The target was the sulfurtransferase TusA: MTTTKLDLTGLKCPLPALKTRKALKSVTPGDFLEVHCTDPLSVIDIPNLIRETGDKVEITERSDARIVFLIEKTNGTIDKSNNASPRT

The starting binder was an antibody Fv, with its heavy chain (HC) and light chain (LC) each numbered sequentially: VH: EVQLVQSGAEVKKPGASVKVSCKASGYTSRILNIHWVRQAPGQGLEWIGYIVGPTGYTTYRRKFQGRVTMTADTSTSTVYMELSSLRSEDTAVYYCARKGVWISLPGQLHYWGQGTLVTVSS VL: DVQVTQSPSSLSASVGDRVTITCRSSQSLDMFFGFSGLSWYLHKPGKAPQLLIYEASNRASGVPDRFSGSGSGTDFTLTISSLQPEDFATYYCQQHLNNVGTFGQGTKVEIK

Predicted starting complex, target first:
């Protein structure tokens, strides 16, 4: 089990999502990608990306200064129960 | 269903350490972000800190810096909290907890363990 | 660290009453996109705490409609529109700005 850190601090939309998508292509299923962002739009863009890829994501840090996402690379199977976040 | 099961009650002398475990089950992701909260007799809830299991990242409340250590064993889905240099004021029920909504803030704690009573007495 | 203070410390009310509890923060809890870093919990002796409200105004799954949260910035309110016998408990607000959680001192609600 390996966690790769991706530092996207300082980058603005659309770059955080584009670079995260690219990095995920190199992550082995069962491994993790830890993404560091400062752009507030990343709380929209990263979750939307992960919903499309079928991976799993959790926000592990969220402050005025930064947002950290932990992404679990899966087998590509979409699991909407874990990645969907309707307020219901 | 997500469940958090904690280790049993402990009785300790002042100056000793205690290590409380929290095992997660029923969760489909190996992301294990666990918070610890305690309640001393007659007192309110007190947040201690949290750990991100896969990375080992920890954040502790300042008053516990230097006395608390949180660790994770992701292979067993278990998190540990160790509190050292125990005093009578550390007598409390210790809870582990985690969030249930993936885009919510890390401290929004939907799932709670049953609690572990730690008694520190001479 | 951010401090939060609840008011009142305790109250007594009858079944059917409207109950209001306030939480005041030493700093603004406003976050990106209008999120607020404030949650409300219910805690009964011998049981684990239960999340009621997250992000100031959102009810957690399974929480009855009589519970509502409001507020922004430094001032927040939990309202119980019609108090029920099972609502006897201690209520806590919690801020989690900048990855640090802090609970208020609690408000004990007693049913007459």
């Amino acid at each position: 089990m390996t966690t790769t850190k991706l530092d996207l601090t300082g980058l603005k939309c659309p770059l955080p999502a584009l670079k995260t998508r690219k990095a995920l292509k190199s992550v082995t299923p069962g491994d993790f990608l830890e993404v560091h962002c400062t752009d507030p739009l990343s709380v929209i863009d990263i979750p939307n990306l992960i919903r499309e890829t079928g991976d799993k994501v959790e926000i592990t840090e969220r402050s005025d200064a930064r947002i950290v996402f932990l992404i679990e690379k899966t087998n590509g199977t979409i699991d909407k129960s874990n990645n969907a976040s309707p307020r219901t | 269903e997500v469940q958090l099961v904690q280790s049993g009650a402990e009785v300790k002398k002042p100056g000793a350490s205690v290590k409380v475990s929290c095992k997660a089950s029923g969760y489909t992701s190996r992301i294990l972000n666990i918070h610890w909260v305690r309640q001393a007799p007659g007192q309110g809830l007190e947040w201690i800190g949290y750990i991100v299991g896969p990375t080992g990242y920890t954040t502790y409340r300042r008053k516990f810096q230097g006395r608390v250590t949180m660790t994770a064993d992701t292979s067993t889905s278990t998190v540990y909290m160790e509190l050292s240099s125990l005093r009578s004021e550390d007598t409390a029920v210790y809870y582990c907890a985690r969030k249930g909504v993936w885009i919510s803030l890390p401290g929004q704690l939907h799932y709670w363990g049953q609690g572990t009573l730690v008694t520190v007495s001479s | 660290d951010v401090q939060v203070t609840q008011s009142p410390s305790s109250l007594s009310a009858s079944v059917g009453d409207r109950v209001t509890i306030t939480c005041r923060s030493s700093q603004s809890l406003d976050m990106f996109f209008g999120f607020s870093g404030l949650s409300w919990y219910l805690h009964k002796p011998g049981k684990a705490p239960q999340l009621l409200i997250y992000e100031a105004s959102n009810r957690a799954s399974g929480v009855p409609d009589r519970f509502s949260g409001s507020g922004s910035g430094t001032d927040f309110t939990l309202t119980i529109s019609s108090l029920q016998p099972e609502d006897f408990a201690t209520y806590y607000c919690q801020q989690h700005l900048n990855n640090v959680g802090t609970f208020g001192q609690g408000t004990k609600v007693e049913i007459k």

The site spanned a β-sheet of TusA, a neighbouring helix and nearby loops. HC CDR1 and CDR2 met a hydrophobic patch at target F32 and L70, near the target's acidic E58, E61 and E72, while the LC loops reached target P40, R62 and R87. All structures and binding effects described here were computed, and none was measured. Each mutant was compared with the reference, meaning the best design up to that point.

HC Y50L with LC E55Y left predicted binding about the same. HC Y50 had hydrogen-bonded to the backbone of target T60, and LC E55 had formed a salt bridge with target R87. Neither new residue held a contact, although fresh packing of HC I103 against target E58 may have compensated.

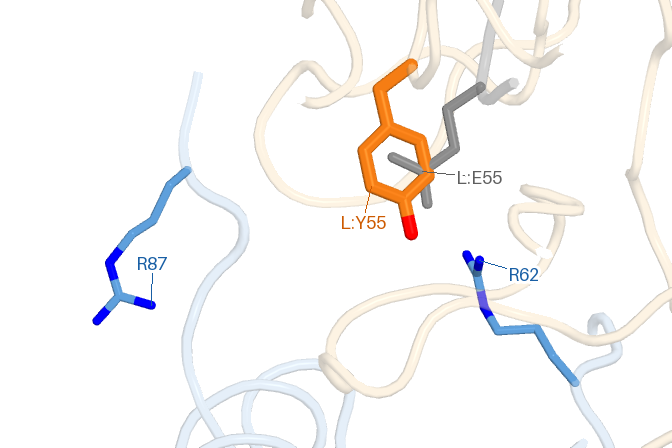
LC E55Y near target R62 and R87, with the old side chain gray, the new one orange and target residues blue. Here and below, any dashes link polar atoms that lie close in one sampled model; a bond that most other predictions lack is treated as absent in the text.

HC I31Y with HC P106H was predicted to weaken binding greatly. The isoleucine had nestled among target F32, E58, L70 and E72, and the proline had rested on target R62. The mutant could not be placed reliably, so crowding by the larger tyrosine was only a possible explanation.

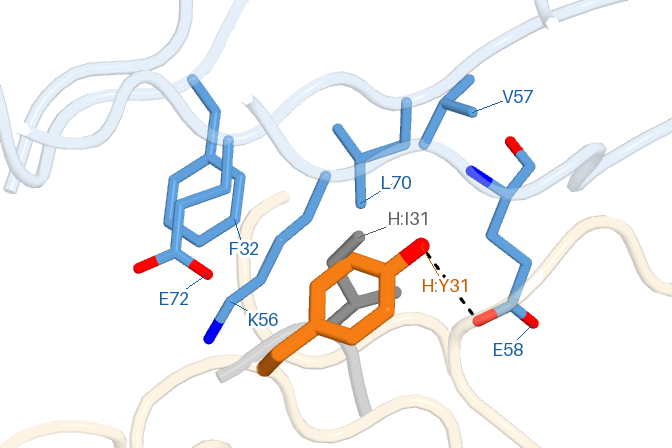
HC I31Y among target F32, E58, L70 and E72.

For HC P54A with HC L105F, the predicted effect was neutral. Alanine kept the proline's contact with target F32 but no longer reached target L70. In CDR3, phenylalanine lay against target V43 and I59, whereas leucine had only grazed target R62. Loss and gain may have cancelled.

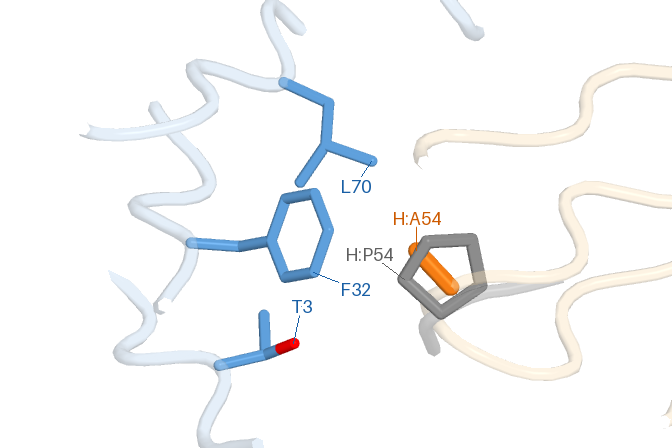
HC P54A beside target T3, F32 and L70.

HC I103D with LC Y54F was expected neither to help nor to hurt. The aspartate traded hydrophobic contact with target P47 for a salt bridge to target R87, against which the framework phenylalanine also settled. The cost of stripping water from the charges may have offset their attraction.

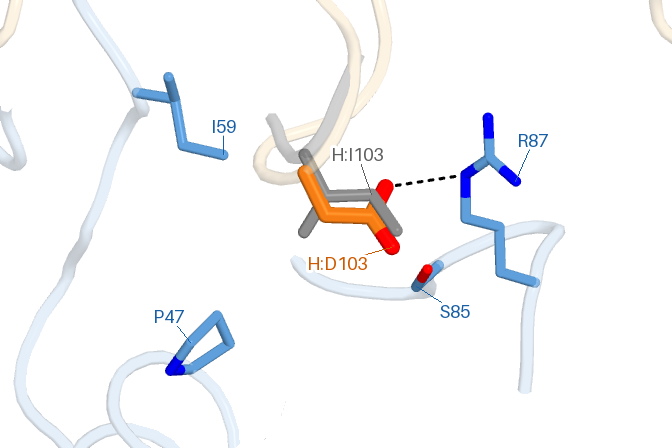
HC I103D with target P47, I59, S85 and R87.

HC R98H with HC P106N made little difference to predicted binding. Histidine replaced the salt bridge to target E58 with a hydrogen bond, and asparagine gave up the proline's contact with target R62, which thus seemed dispensable.

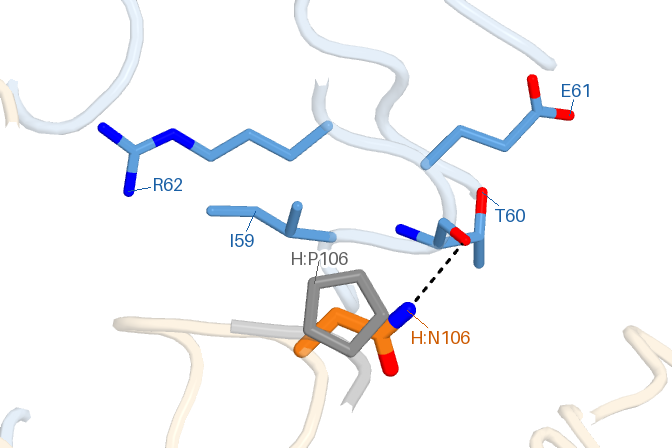
HC P106N alongside target I59 through R62.

HC R30G with HC R98Y was predicted to weaken binding. HC R30 had covered target F32, hydrogen-bonded to the backbone of target G30 and paired with target E72, while HC R98 had paired with target E58. No dependable structure emerged, but removing positive charges from this acidic site was a plausible cause.

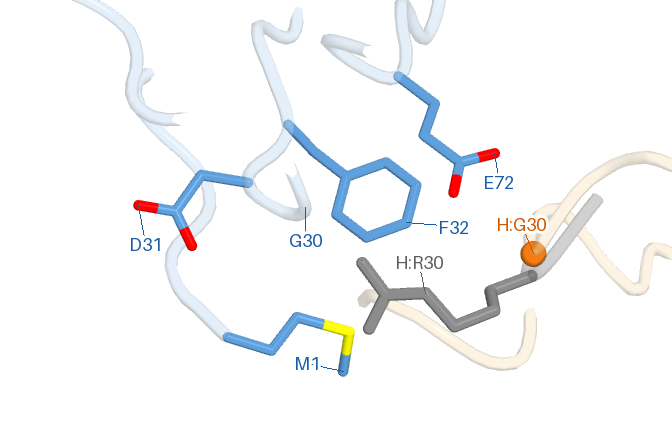
HC R30G near target G30, F32 and E72.

LC F35L with LC N58S had essentially no predicted effect. The original residues had only brushed target R87 and their replacements made no lasting contact, so apparently little was lost.

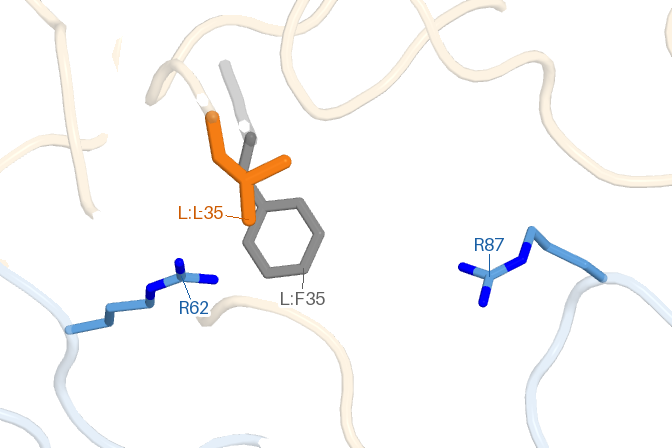
LC F35L near target R62 and R87.

For HC N33T with LC F32S, the predicted effect was positive, and this mutant became the reference. Threonine hydrogen-bonded to target E58, which asparagine had scarcely reached. Serine surrendered the phenylalanine's packing against target P40 and I67. The new hydrogen bond seemed the likelier benefit, though neither replacement was tested alone.

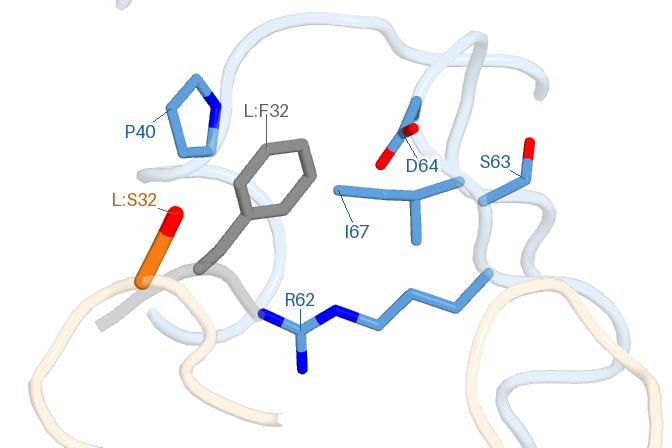
LC F32S with target P40, R62 and I67.

HC T33Y with HC W102H was expected to hurt badly. Tyrosine exchanged the hydrogen bond to target E58 for contacts with target T60, and histidine lost the tryptophan's hold on target A84. The binder shifted, shedding packing against target K56, V57 and E61, perhaps because the tyrosine ring needed more room.

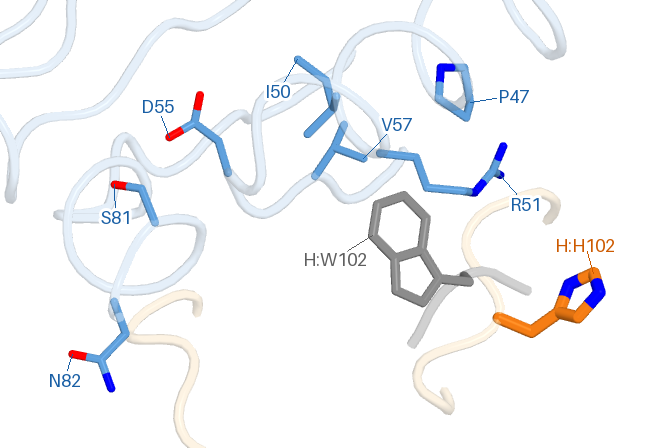
HC W102H near target P47, I50, R51 and N82.

HC K99F with HC W102F had a negative predicted effect. Lysine had lain along target E58, which its replacement hardly touched, and HC position 102 switched from target A84 to R51. Losing a positive charge beside a glutamate may have mattered, as may losing the large tryptophan ring.

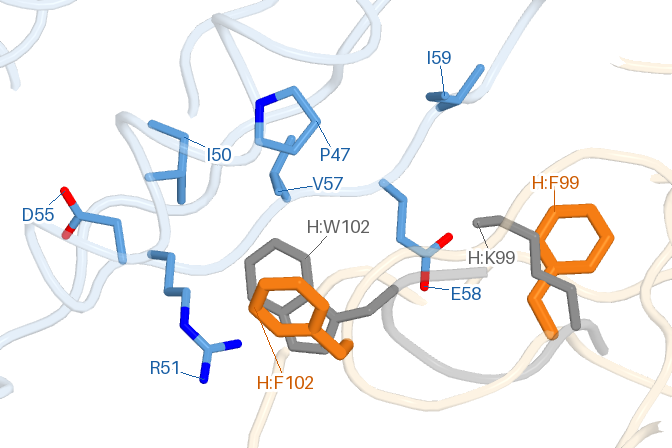
HC W102F and HC K99F with target R51, E58 and I59.

HC Y50H with LC F33Q was predicted to weaken binding. Histidine lost the hydrogen bond to target T60, while glutamine kept contact with target P40 but let go of target L41, V43 and R87. Since the HC Y50L mutant had tolerated losing that hydrogen bond, suspicion fell on the missing LC phenylalanine.

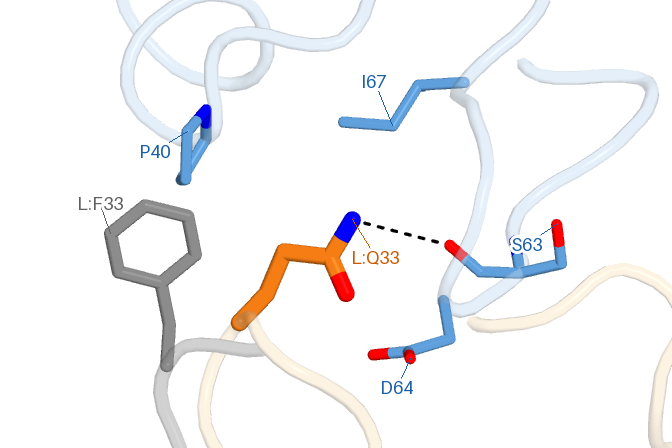
LC F33Q near target P40, S63 and I67, with the old binder laid onto the new pose.

For HC R30E with LC N99T, the predicted effect was strongly negative. Glutamate lost the arginine's contacts with target G30, F32 and E72, probably repelled by the acidic surface. Threonine preserved the hydrogen bond to the backbone of target R62, though not the packing on target E61, making charge reversal the likelier culprit.

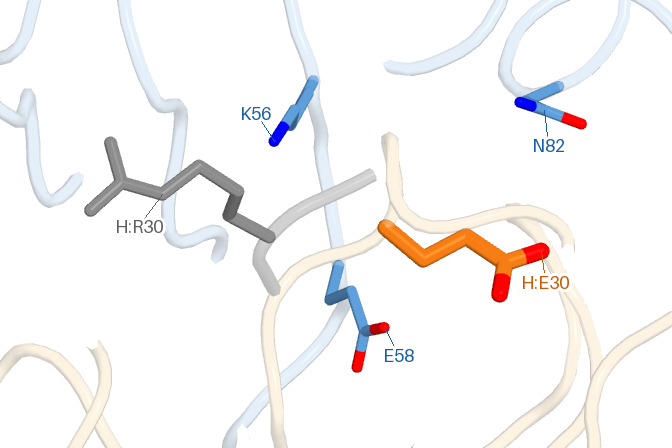
HC R30E near target K56, E58 and N82, with the old binder laid onto the new pose.

HC T55S with LC N98T was predicted to weaken binding sharply. Serine, lacking threonine's methyl group, no longer met target L70. The LC replacement lost both the packing on target S63 and a hydrogen bond to the backbone of target D64. Precise reach apparently mattered at one or both positions.

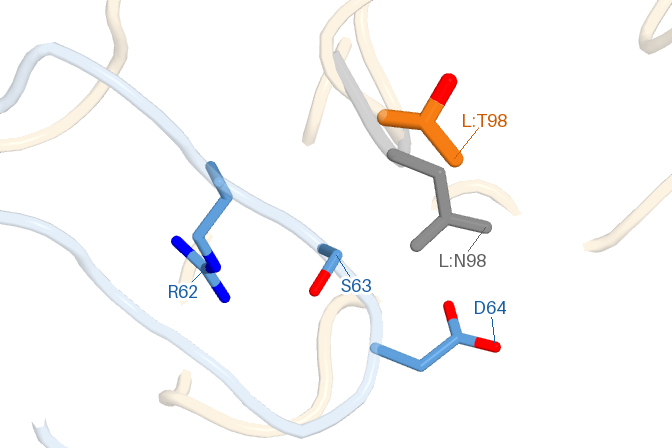
LC N98T beside target R62, S63 and D64.

HC I31K with HC V52T was expected to hurt severely. Isoleucine had covered the patch around target F32 and L70, and valine had leaned on target T60. With no trustworthy model of this complex, the cause stayed uncertain, but burying a charge in a hydrophobic patch is usually costly.

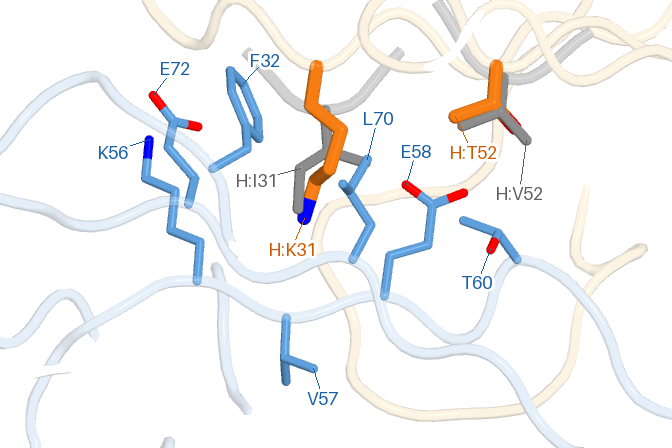
HC I31K and HC V52T with target F32, E58, T60 and L70.

HC Y57K with LC S36P was predicted to strengthen binding, and both replacements joined the reference. Lysine kept the tyrosine's packing on target E61 and turned its hydrogen bond into a salt bridge. Proline only skimmed target R62, but may have reshaped LC CDR1, since LC F33 left target L41 and gained target T38 and R62. Either replacement could have contributed.

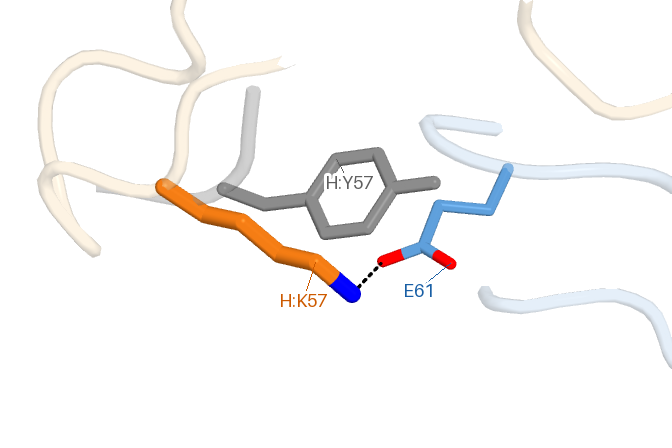
HC Y57K beside target E61.

HC Y27D with HC L105D was expected to help, and both were kept. HC position 27 lost a glancing contact with target A84, and HC D105 lay against target R62, as leucine had in the reference. An acid may suit that arginine, but no salt bridge appeared, and the contacts did not explain the gain.

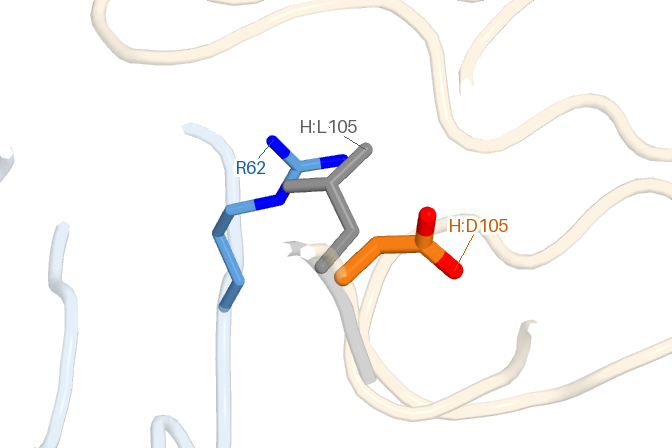
HC L105D beside target R62.

The best design carried HC Y27D, N33T, Y57K and L105D with LC F32S and S36P, and was predicted to bind far better than the start: VH: EVQLVQSGAEVKKPGASVKVSCKASGDTSRILTIHWVRQAPGQGLEWIGYIVGPTGKTTYRRKFQGRVTMTADTSTSTVYMELSSLRSEDTAVYYCARKGVWISDPGQLHYWGQGTLVTVSS VL: DVQVTQSPSSLSASVGDRVTITCRSSQSLDMSFGFPGLSWYLHKPGKAPQLLIYEASNRASGVPDRFSGSGSGTDFTLTISSLQPEDFATYYCQQHLNNVGTFGQGTKVEIK

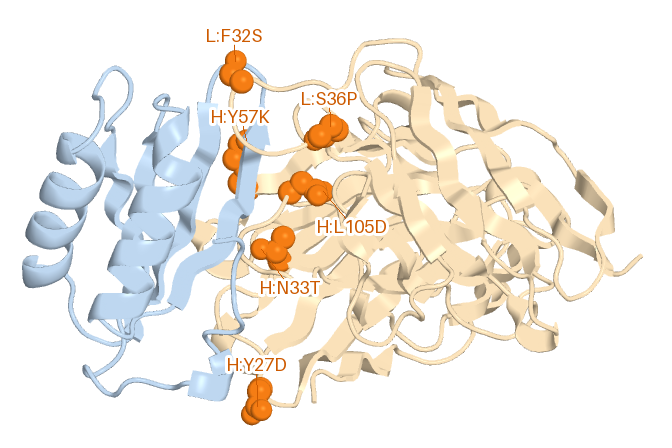
The final complex, with the target pale blue, the binder pale orange and side chains that differ from the start as orange spheres.

Overall, the predictions favored a binder that covered target F32 and L70 with a compact hydrophobic residue, HC I31, and met the surrounding glutamates with complementary partners. HC R30 paired with target E72, HC K57 with target E61, and the small polar HC T33 joined the basic HC K99 at target E58. The favored designs also retained the aromatic HC W102 and LC F33, the methyl group of HC T55, and the amides of LC N98 and N99, which hydrogen-bonded to the target's backbone.

Some variation was tolerated at HC 50, 54, 98, 103, 105 and 106, and at the LC positions near target R87. Because replacements came in pairs, each position's role remained an inference. Within that limit, the predictions argued against bulk or charge at HC 31, a large ring at HC 33, a polar residue at LC 33, and removing or reversing the positive charge at HC 30.